Variants of a minibinder against a Eubacteriales phosphoesterase

The binder covers a surface of exposed β-strands and neighboring loops on a phosphoesterase from Eubacteriales. Nothing here is measured in a laboratory: every structure and every outcome is a computed prediction.

Target sequence: MKVLVMSDTHGYLTNAMRAIEKNPDVEIIIHLGDYCRDVADLEQLYPDKKFEYVYGNSDFGVGTVEAEKTLEIEGRRVFLTHGHKYSVKWDLDRIIARAEIENAHIALYGHTHVALIDQVCDRMVLNPGSISESRSNLSESYAILDITPEKIDAEFFYI

Starting binder sequence: MKRYIFPNVKNRADLRRKIEAAGLDPYIPQLTQQFGPPPSNVEISFEVDDDGELVRSRYRQPR

Predicted complex (target, then binder):
């Protein structure tokens, strides 16, 4: 099963729309916050897509939106966080420790606006980058996860 | 569009050596910062457009 992962739209939807439209076979869209309200707009534009999302550090008045959650896709546990609660700008030790507690096969985070994938033992950690405002020498980006019962593969797309 | 495939990447140093051996040195900063050290052999690939800009990269676990 393929899943689209994006983060840190910051009120700019053009690239998010382009990413969704370039991947019409992907049913599940993950948004990692900043701003989770951008997801409400995307849901109206793409009512056939299933959005899974969490709030970020710049999200206010979030109602029932969760800070973190774990999905199960093809028997794989996918942990979602914006990452601001785990000091991900300093290192990944805290999010890796949380992924271990959650028995997550992969932890998805945002916040840094830096596309990254790392693996510690059997646990992956992935940041799709910011789809609107990269803070690295890579362009704005999103990721596609290919999740099977046996493994998770990742592909990054740069805009 | 050109695609480059590096099977059996053991770590970040091995990725760097494979990129250098292919004559793709300009992409080393982008690719080695993005990919942490894999714990086992992985396939890493990337694609560039006709202007040489990186348009995608892939991390594929072994079976």
């Amino acid at each position: 099963m393929k899943v689209l992962v994006m983060s840190d739209t910051h009120g700019y939807l053009t690239n998010a729309m382009r990413a969704i439209e370039k991947n019409p076979d992907v049913e599940i869209i993950i948004h990692l916050g900043d701003y989770c309200r951008d997801v409400a707009d995307l849901e109206q534009l793409y009512p056939d897509k299933k959005f899974e999302y969490v709030y970020g550090n710049s999200d206010f008045g979030v109602g029932t939106v969760e800070a973190e959650k774990t999905l199960e896709i093809e028997g794989r546990r996918v942990f979602l966080t914006h990452g601001h609660k785990y000091s991900v700008k300093w290192d990944l030790d805290r999010i890796i420790a949380r992924a271990e507690i959650e028995n997550a096969h992969i932890a998805l985070y945002g916040h840094t606006h830096v596309a990254l994938i790392d693996q510690v033992c059997d646990r992956m950690v992935l940041n799709p980058g910011s789809i609107s405002e990269s803070r690295s020498n890579l362009s704005e980006s999103y990721a596609i996860l290919d999740i099977t019962p046996e493994k998770i593969d990742a592909e990054f797309f740069y805009i | 569009m050109k695609r480059y495939i590096f099977p059996n990447v053991k770590n970040r140093a091995d990725l760097r050596r494979k990129i250098e051996a292919a004559g793709l040195d300009p992409y080393i900063p982008q690719l080695t910062q993005q990919f942490g050290p894999p714990p086992s052999n992985v396939e890493i690939s990337f694609e560039v457009d006709d202007d040489g800009e990186l348009v995608r990269s892939r991390y594929r676990q072994p079976r």

The binder has 63 residues, and all higher numbers below belong to the target. Its third strand pairs with the target segment from K151 to Y158. A binder loop beginning at Q34 lies along target I117 to Q119, and the second helix reaches target L138. Each step mutates the parent sequence, meaning the best design so far, and is compared with it.

The first step is R56K, and the variant's predicted affinity probably stays level with that of the parent sequence, which is retained. In the third strand, R56 forms a salt bridge with target E155 and rests against F157. Lysine does the same, suggesting that either long, positively charged side chain suits this position.

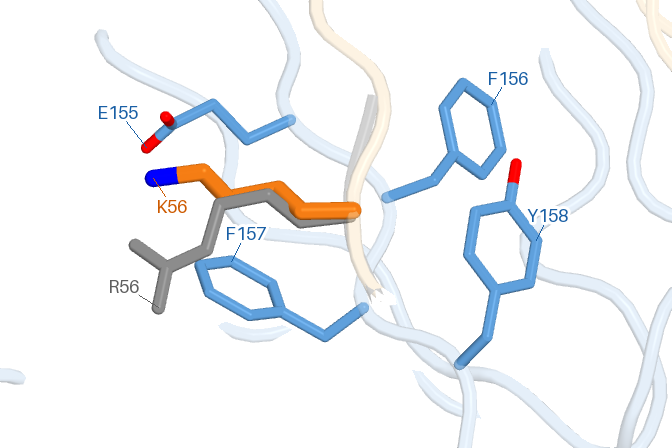
R56K beside target E155 and F157, with the old side chain gray, the new one orange and target residues blue, as in all close-ups. Dashes in these pictures mark polar contacts in a single prediction; only those that persist from model to model count as bonds in the text.

Under S57T and Y59P, the interface is predicted to become far weaker, and the pair is discarded. In the parent sequence, these strand residues make backbone hydrogen bonds with target F156 and A154, respectively, and the Y59 ring lies against I117 and M124. The variant cannot be placed reliably. Proline lacks both the aromatic ring and the amide hydrogen used in strand pairing, a plausible cost, although the two mutations are not separated.

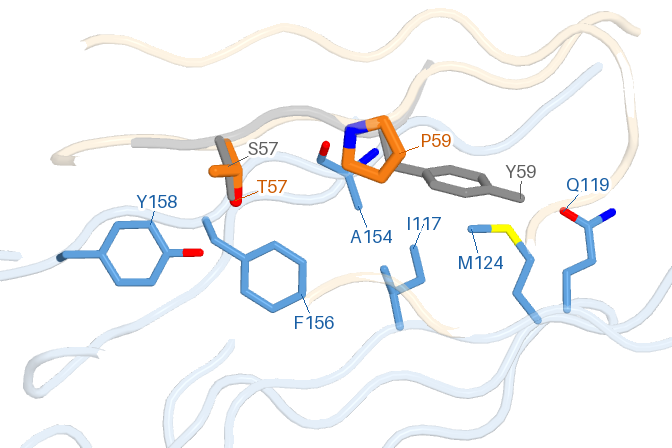
S57T and Y59P laid onto the earlier design's pose, near target I117, M124, A154, F156 and Y158.

The S57V variant shows far poorer predicted binding and is dropped. S57 sits within the paired strand, where it touches and hydrogen-bonds to target Y158. Valine replaces the hydroxyl with a branched, nonpolar group. Lost hydrogen bonding or crowding could be responsible, but the variant has no dependable pose in which to check either.

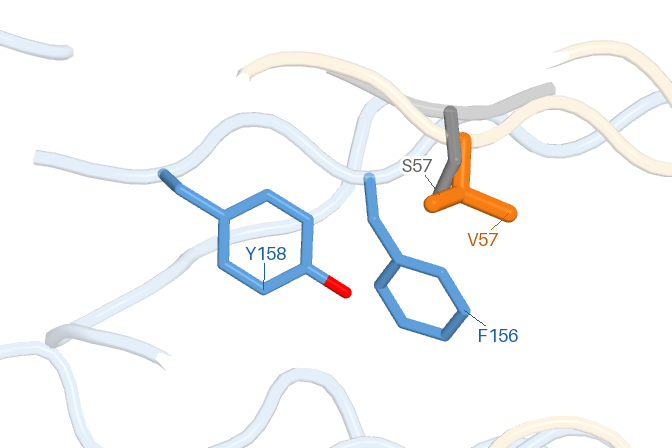
S57V beside target F156 and Y158.

With P38G and P62L, predicted affinity rises far above that of the parent sequence, and the variant replaces it. In the binder loop, P38 has no stable target contact, whereas G38 makes a backbone hydrogen bond to target D118. Binder Q30 also gains contact with N137. Near the binder's end, P62 only grazes K151, and L62 finds no consistent partner. Removing proline at 38 may free the backbone to meet D118, though this step alone cannot assign the gain.

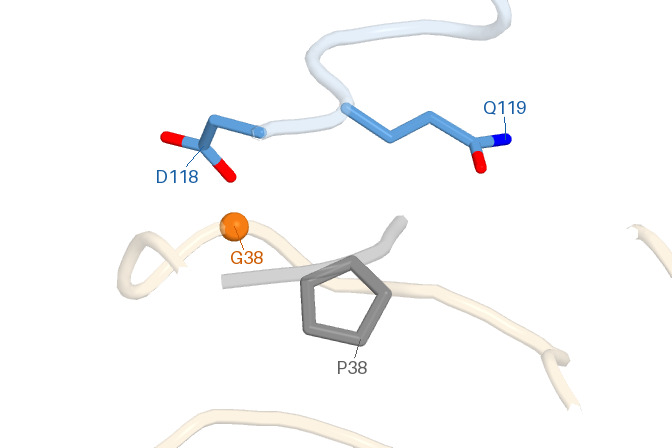
P38G near target D118 and Q119, with the old binder laid onto the new pose.

Under L54G and S57T, the modelled interface becomes far weaker, so neither is kept. Glycine gives up the contact between binder L54 and target Y158. T57 preserves backbone pairing with F156 but loses the serine's hydrogen bond to Y158. Binder Q34 also loses its bond to Y158, and Q30 leaves N137 and L138. A looser hold around the target tyrosine is a likely explanation, to which either mutation may contribute.

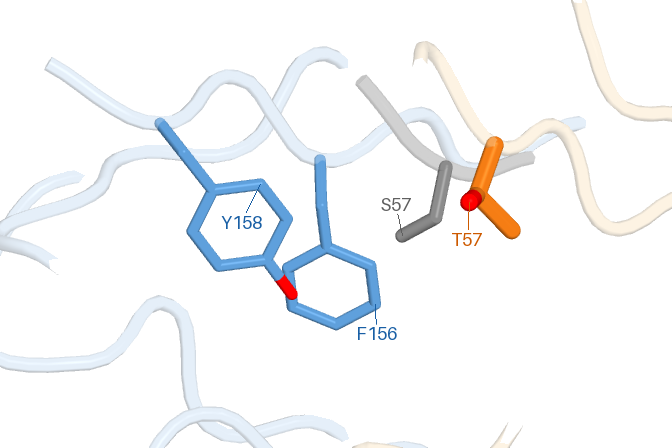
S57T beside target F156 and Y158.

The R60G variant shows better predicted binding and becomes the parent sequence. Toward the end of the third strand, R60 lies against target D153 but also brings its positive charge close to K151. Glycine only brushes I152 and D153. Relief of that particular repulsion may outweigh the packing given up.

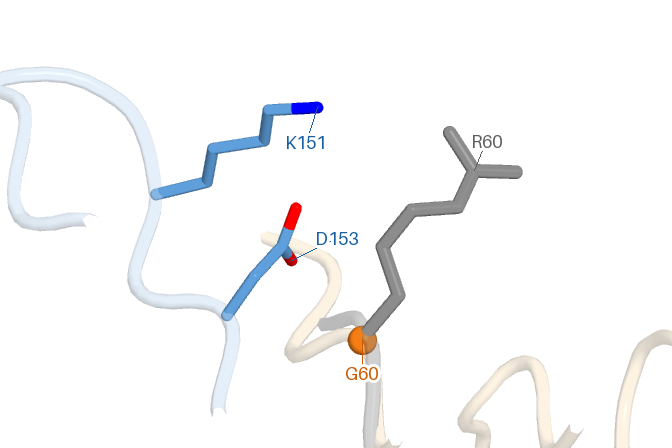
R60G beside target K151 and D153.

The R58W variant's predicted affinity sinks far below that of the parent sequence, and arginine stays. Although R58 is also near target K151, it forms a salt bridge with D153 and touches E155. Tryptophan lies against both acidic residues without offering a countercharge. This patch appears to suit a flexible, positive side chain better than a bulky aromatic one.

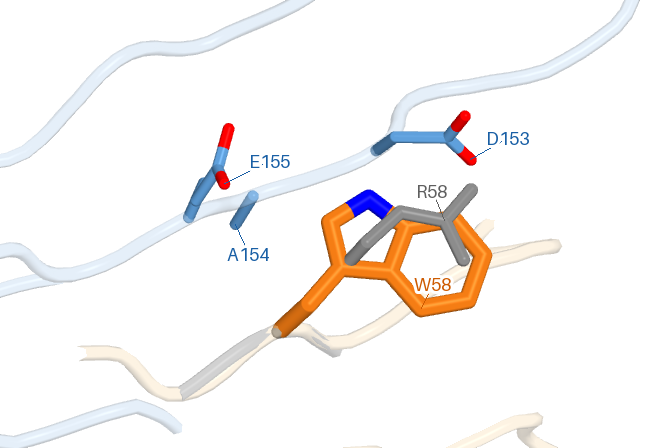
R58W beside target D153, A154 and E155.

Under P39I, the interface is expected to become stronger, and the mutation is carried forward. P39 makes only glancing contact with target Q119. Isoleucine settles against I117, D118 and Q119 and adds a backbone hydrogen bond to D118. Both the added nonpolar surface and the newly available backbone amide may help the loop follow the target strand.

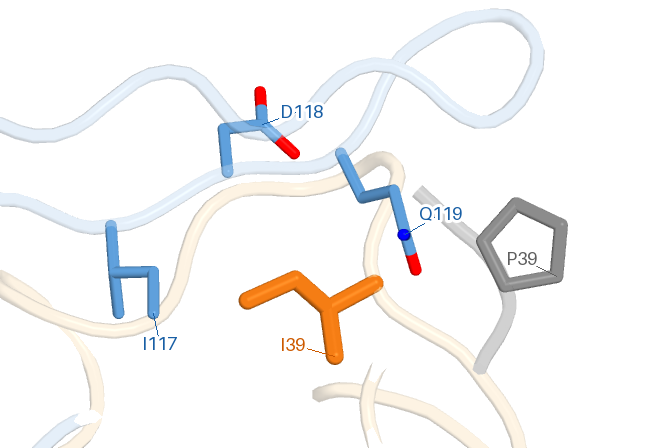
P39I near target I117, D118 and Q119, with the old binder laid onto the new pose.

The variant carrying Q34F and I39P shows far poorer predicted binding and is set aside. Q34 pairs its backbone with target I117, contacts L138 and F156, and hydrogen-bonds to Y158. F34 loses all of this and merely skims D118 and Q119. The restored P39 has no stable contact, and binder G36 loses its bond to I117. The loop seems to disengage, but because I39P reverses an earlier gain, the share due to phenylalanine is unknown.

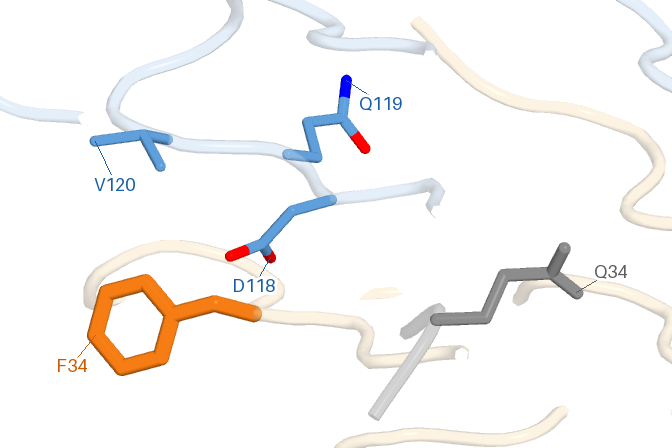
Q34F near target D118, Q119 and V120, with the old binder laid onto the new pose.

With L62P, computed affinity probably stays level, and the parent sequence keeps leucine. In the current parent, L62 contacts target M124 and I152 and pairs its backbone with I152. Proline loses these interactions, while binder Q61 gains contact with K151. The contacts at 62 thus appear dispensable, which points to P38G as the likelier source of the gain when the two positions changed together.

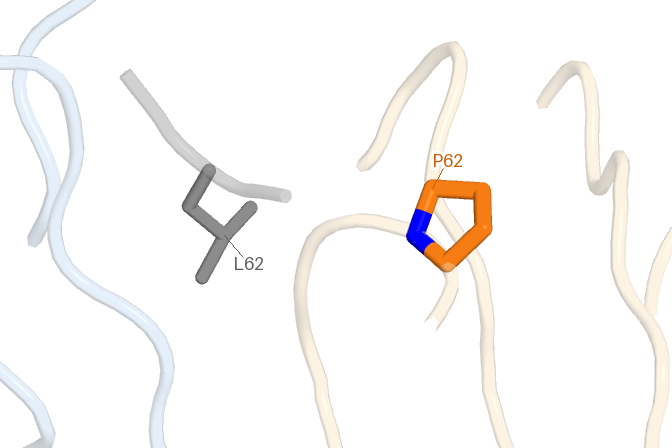
L62P with the old binder laid onto the new pose and no target residue close enough to be drawn.

Under Y59M, the modelled interface becomes neither stronger nor weaker, and tyrosine is retained. Y59 lies against target I117 and F156, whereas methionine lies against I117 and Q119. Both keep the backbone bond with A154. Strand pairing and nonpolar contact with I117 may therefore matter more than the ring itself.

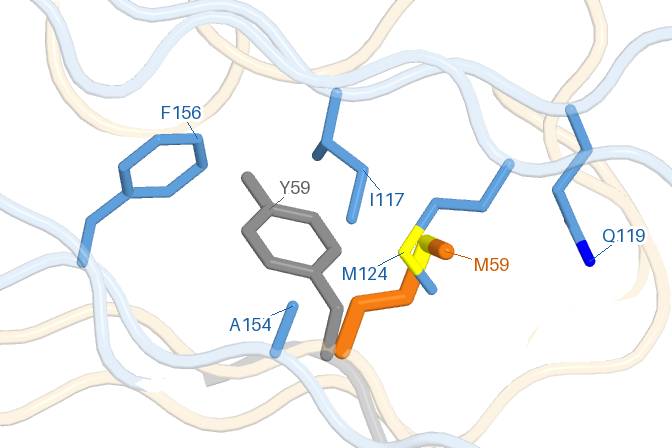
Y59M among target I117, Q119, M124, A154 and F156.

The variant with I39V and S57N shows far poorer predicted binding and is discarded. Valine shortens the side chain that meets target I117 to Q119, while asparagine enlarges the one beside Y158. No reliable pose emerges, so contacts cannot explain the result. The earlier S57V outcome casts suspicion on position 57, but neither mutation is tested alone.

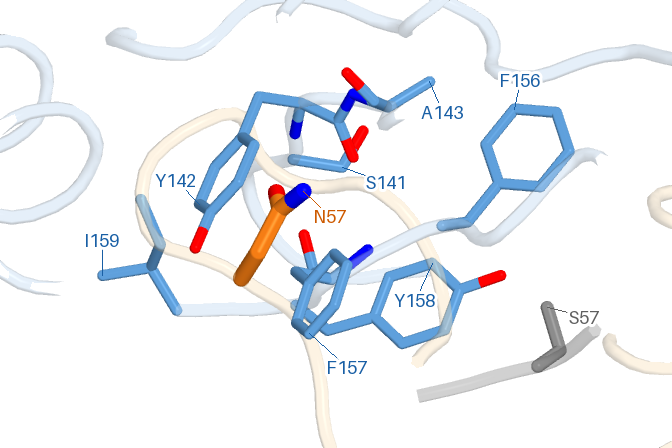
S57N laid onto the earlier design's pose, near target F156, F157 and Y158.

With G38L and Y59L, predicted affinity probably matches that of the parent sequence, which remains unchanged. L38 keeps the backbone hydrogen bond to target D118 and adds packing there. L59 loses contact with F156 but still touches I117 and pairs with A154. Unless opposing effects cancel, position 38 needs an available backbone more than it needs glycine, and position 59 accepts another hydrophobic residue.

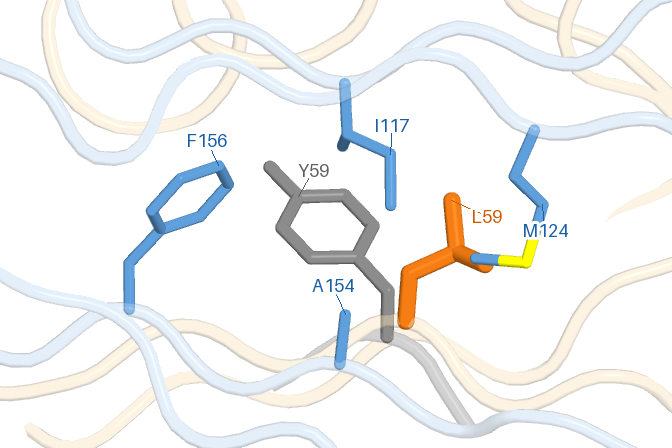
Y59L among target I117, M124, A154 and F156.

Under Q34T and G60K, the interface is predicted to become stronger, and both enter the parent sequence. T34 keeps the backbone bond with target I117 and the contact with F156, but gives up L138 and Y158. Binder L54 now reaches L138. K60 rests against D153 without the close approach to K151 seen for arginine, while binder R58 loses its salt bridge with D153. These mixed changes do not reveal which mutation provides the benefit.

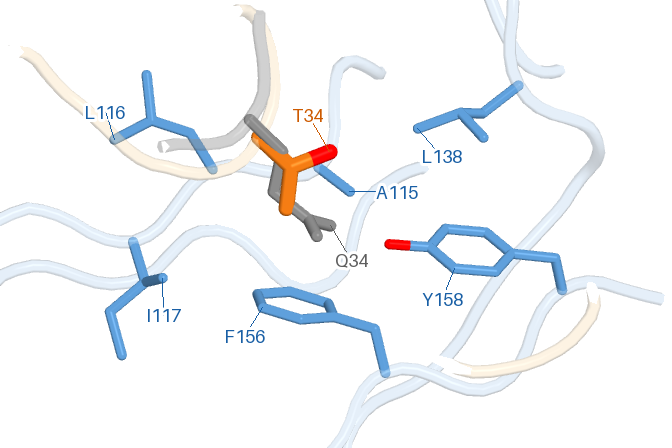
Q34T among target I117, L138, F156 and Y158.

The variant with T34M and V42H shows far poorer computed binding and is not kept. M34 retains the threonine's contacts and adds target A115 and L138. In the second strand, V42 has no regular target contact, and histidine only grazes Q119. Binder Q33 trades its hydrogen bonds to S136 and N137 for one to the N137 backbone, and L54 leaves L138. Methionine may displace its neighbors, although an effect of histidine on the binder's fold is also possible.

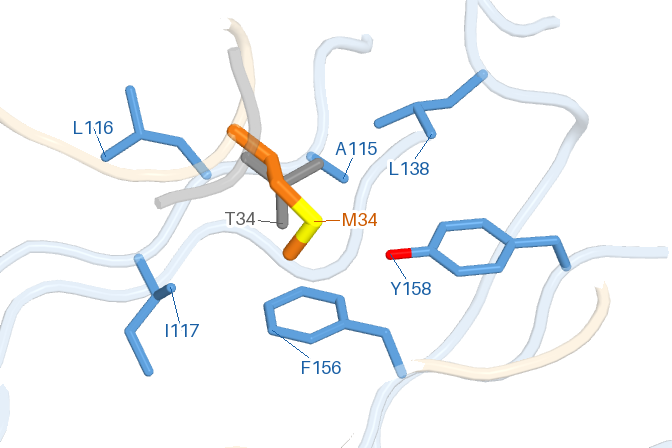
T34M among target A115, I117, L138 and F156.

The G36R variant's predicted affinity falls far below that of the parent sequence, so glycine stays. G36 pairs its backbone with target I117. Arginine loses that bond and lies against D118 without forming a salt bridge, while binder Q30 and Q33 lose hydrogen bonds to the target loop at S136 and N137. Glycine probably permits a close approach or a backbone shape that arginine cannot match.

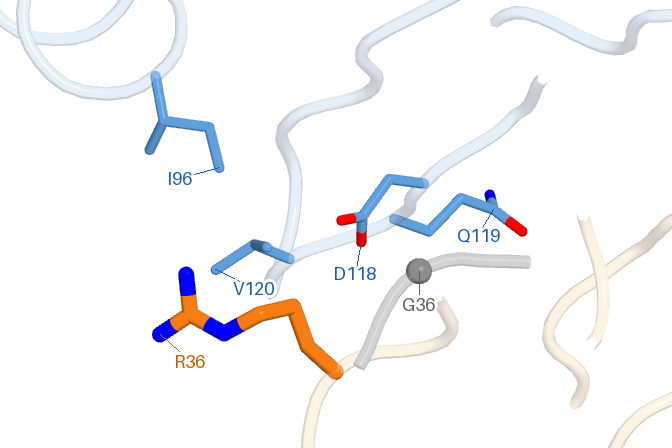
G36R near target D118, Q119 and V120, with the old binder laid onto the new pose.

Under S57Y, the modelled interface becomes far weaker, and serine is retained. Tyrosine preserves the backbone bond with target F156 and a hydrogen bond to Y158, and adds packing against both, so the local contacts do not explain the loss. Binder Q30 and Q33 lose hydrogen bonds to N137, suggesting that the large ring is accommodated at the expense of the helix.

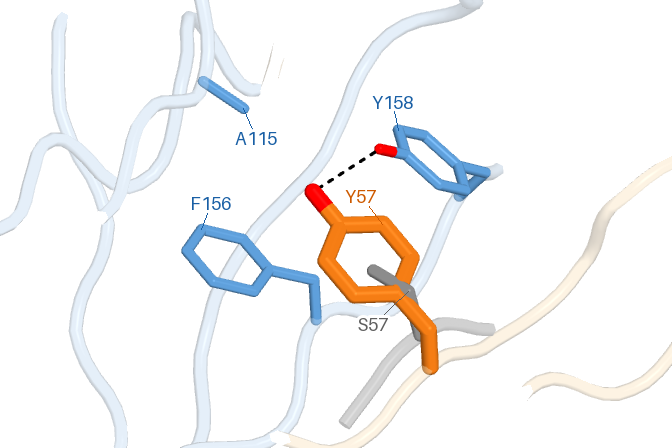
S57Y beside target A115, F156 and Y158.

The best design of the series carries Q34T, P38G, P39I, R60K and P62L relative to the start. It ranks far above the starting sequence in predicted binding, and its interface is modelled with confidence.

Final binder sequence: MKRYIFPNVKNRADLRRKIEAAGLDPYIPQLTQTFGPGISNVEISFEVDDDGELVRSRYKQLR

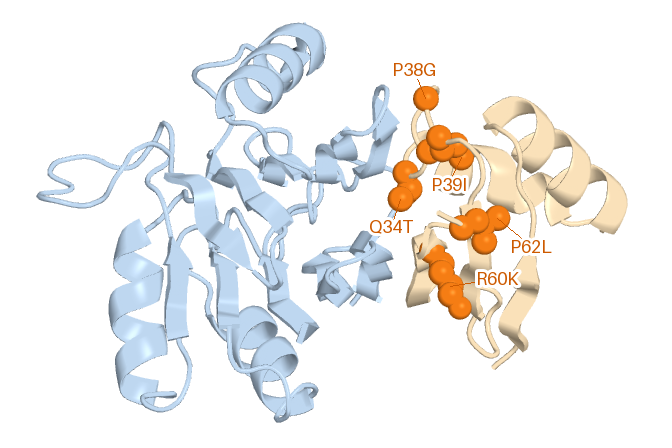
The whole final complex, with the target pale blue, the binder pale orange and side chains that differ from the start as orange spheres.

Against this target, the predictions favor a binder strand whose positions 55, 57 and 59 pair with target Y158, F156 and A154. Position 57 is best served by serine, small and able to hydrogen-bond to Y158. Valine and tyrosine each fare far worse there, as do the double mutants containing threonine or asparagine. Position 59 accepts tyrosine, methionine or leucine against I117. Near the acidic D153 and E155, arginine or lysine suits 56, and arginine is preferred to tryptophan at 58. Position 60 accommodates glycine or lysine, with arginine near K151 less favorable, while 62 is tolerant.

The predictions also favor a loop whose backbone can bond to target I117 and D118, with glycine at 36, a residue other than proline at 38, and isoleucine at 39. Threonine or glutamine fits at 34, whereas phenylalanine and methionine appear only in much weaker double mutants. Binder Q30 and Q33 supply polar contacts to the target loop at S136 and N137, and L54 covers L138 and Y158. The changes to avoid, on these predictions, are proline where the backbone must hydrogen-bond and added bulk at 36 or 57.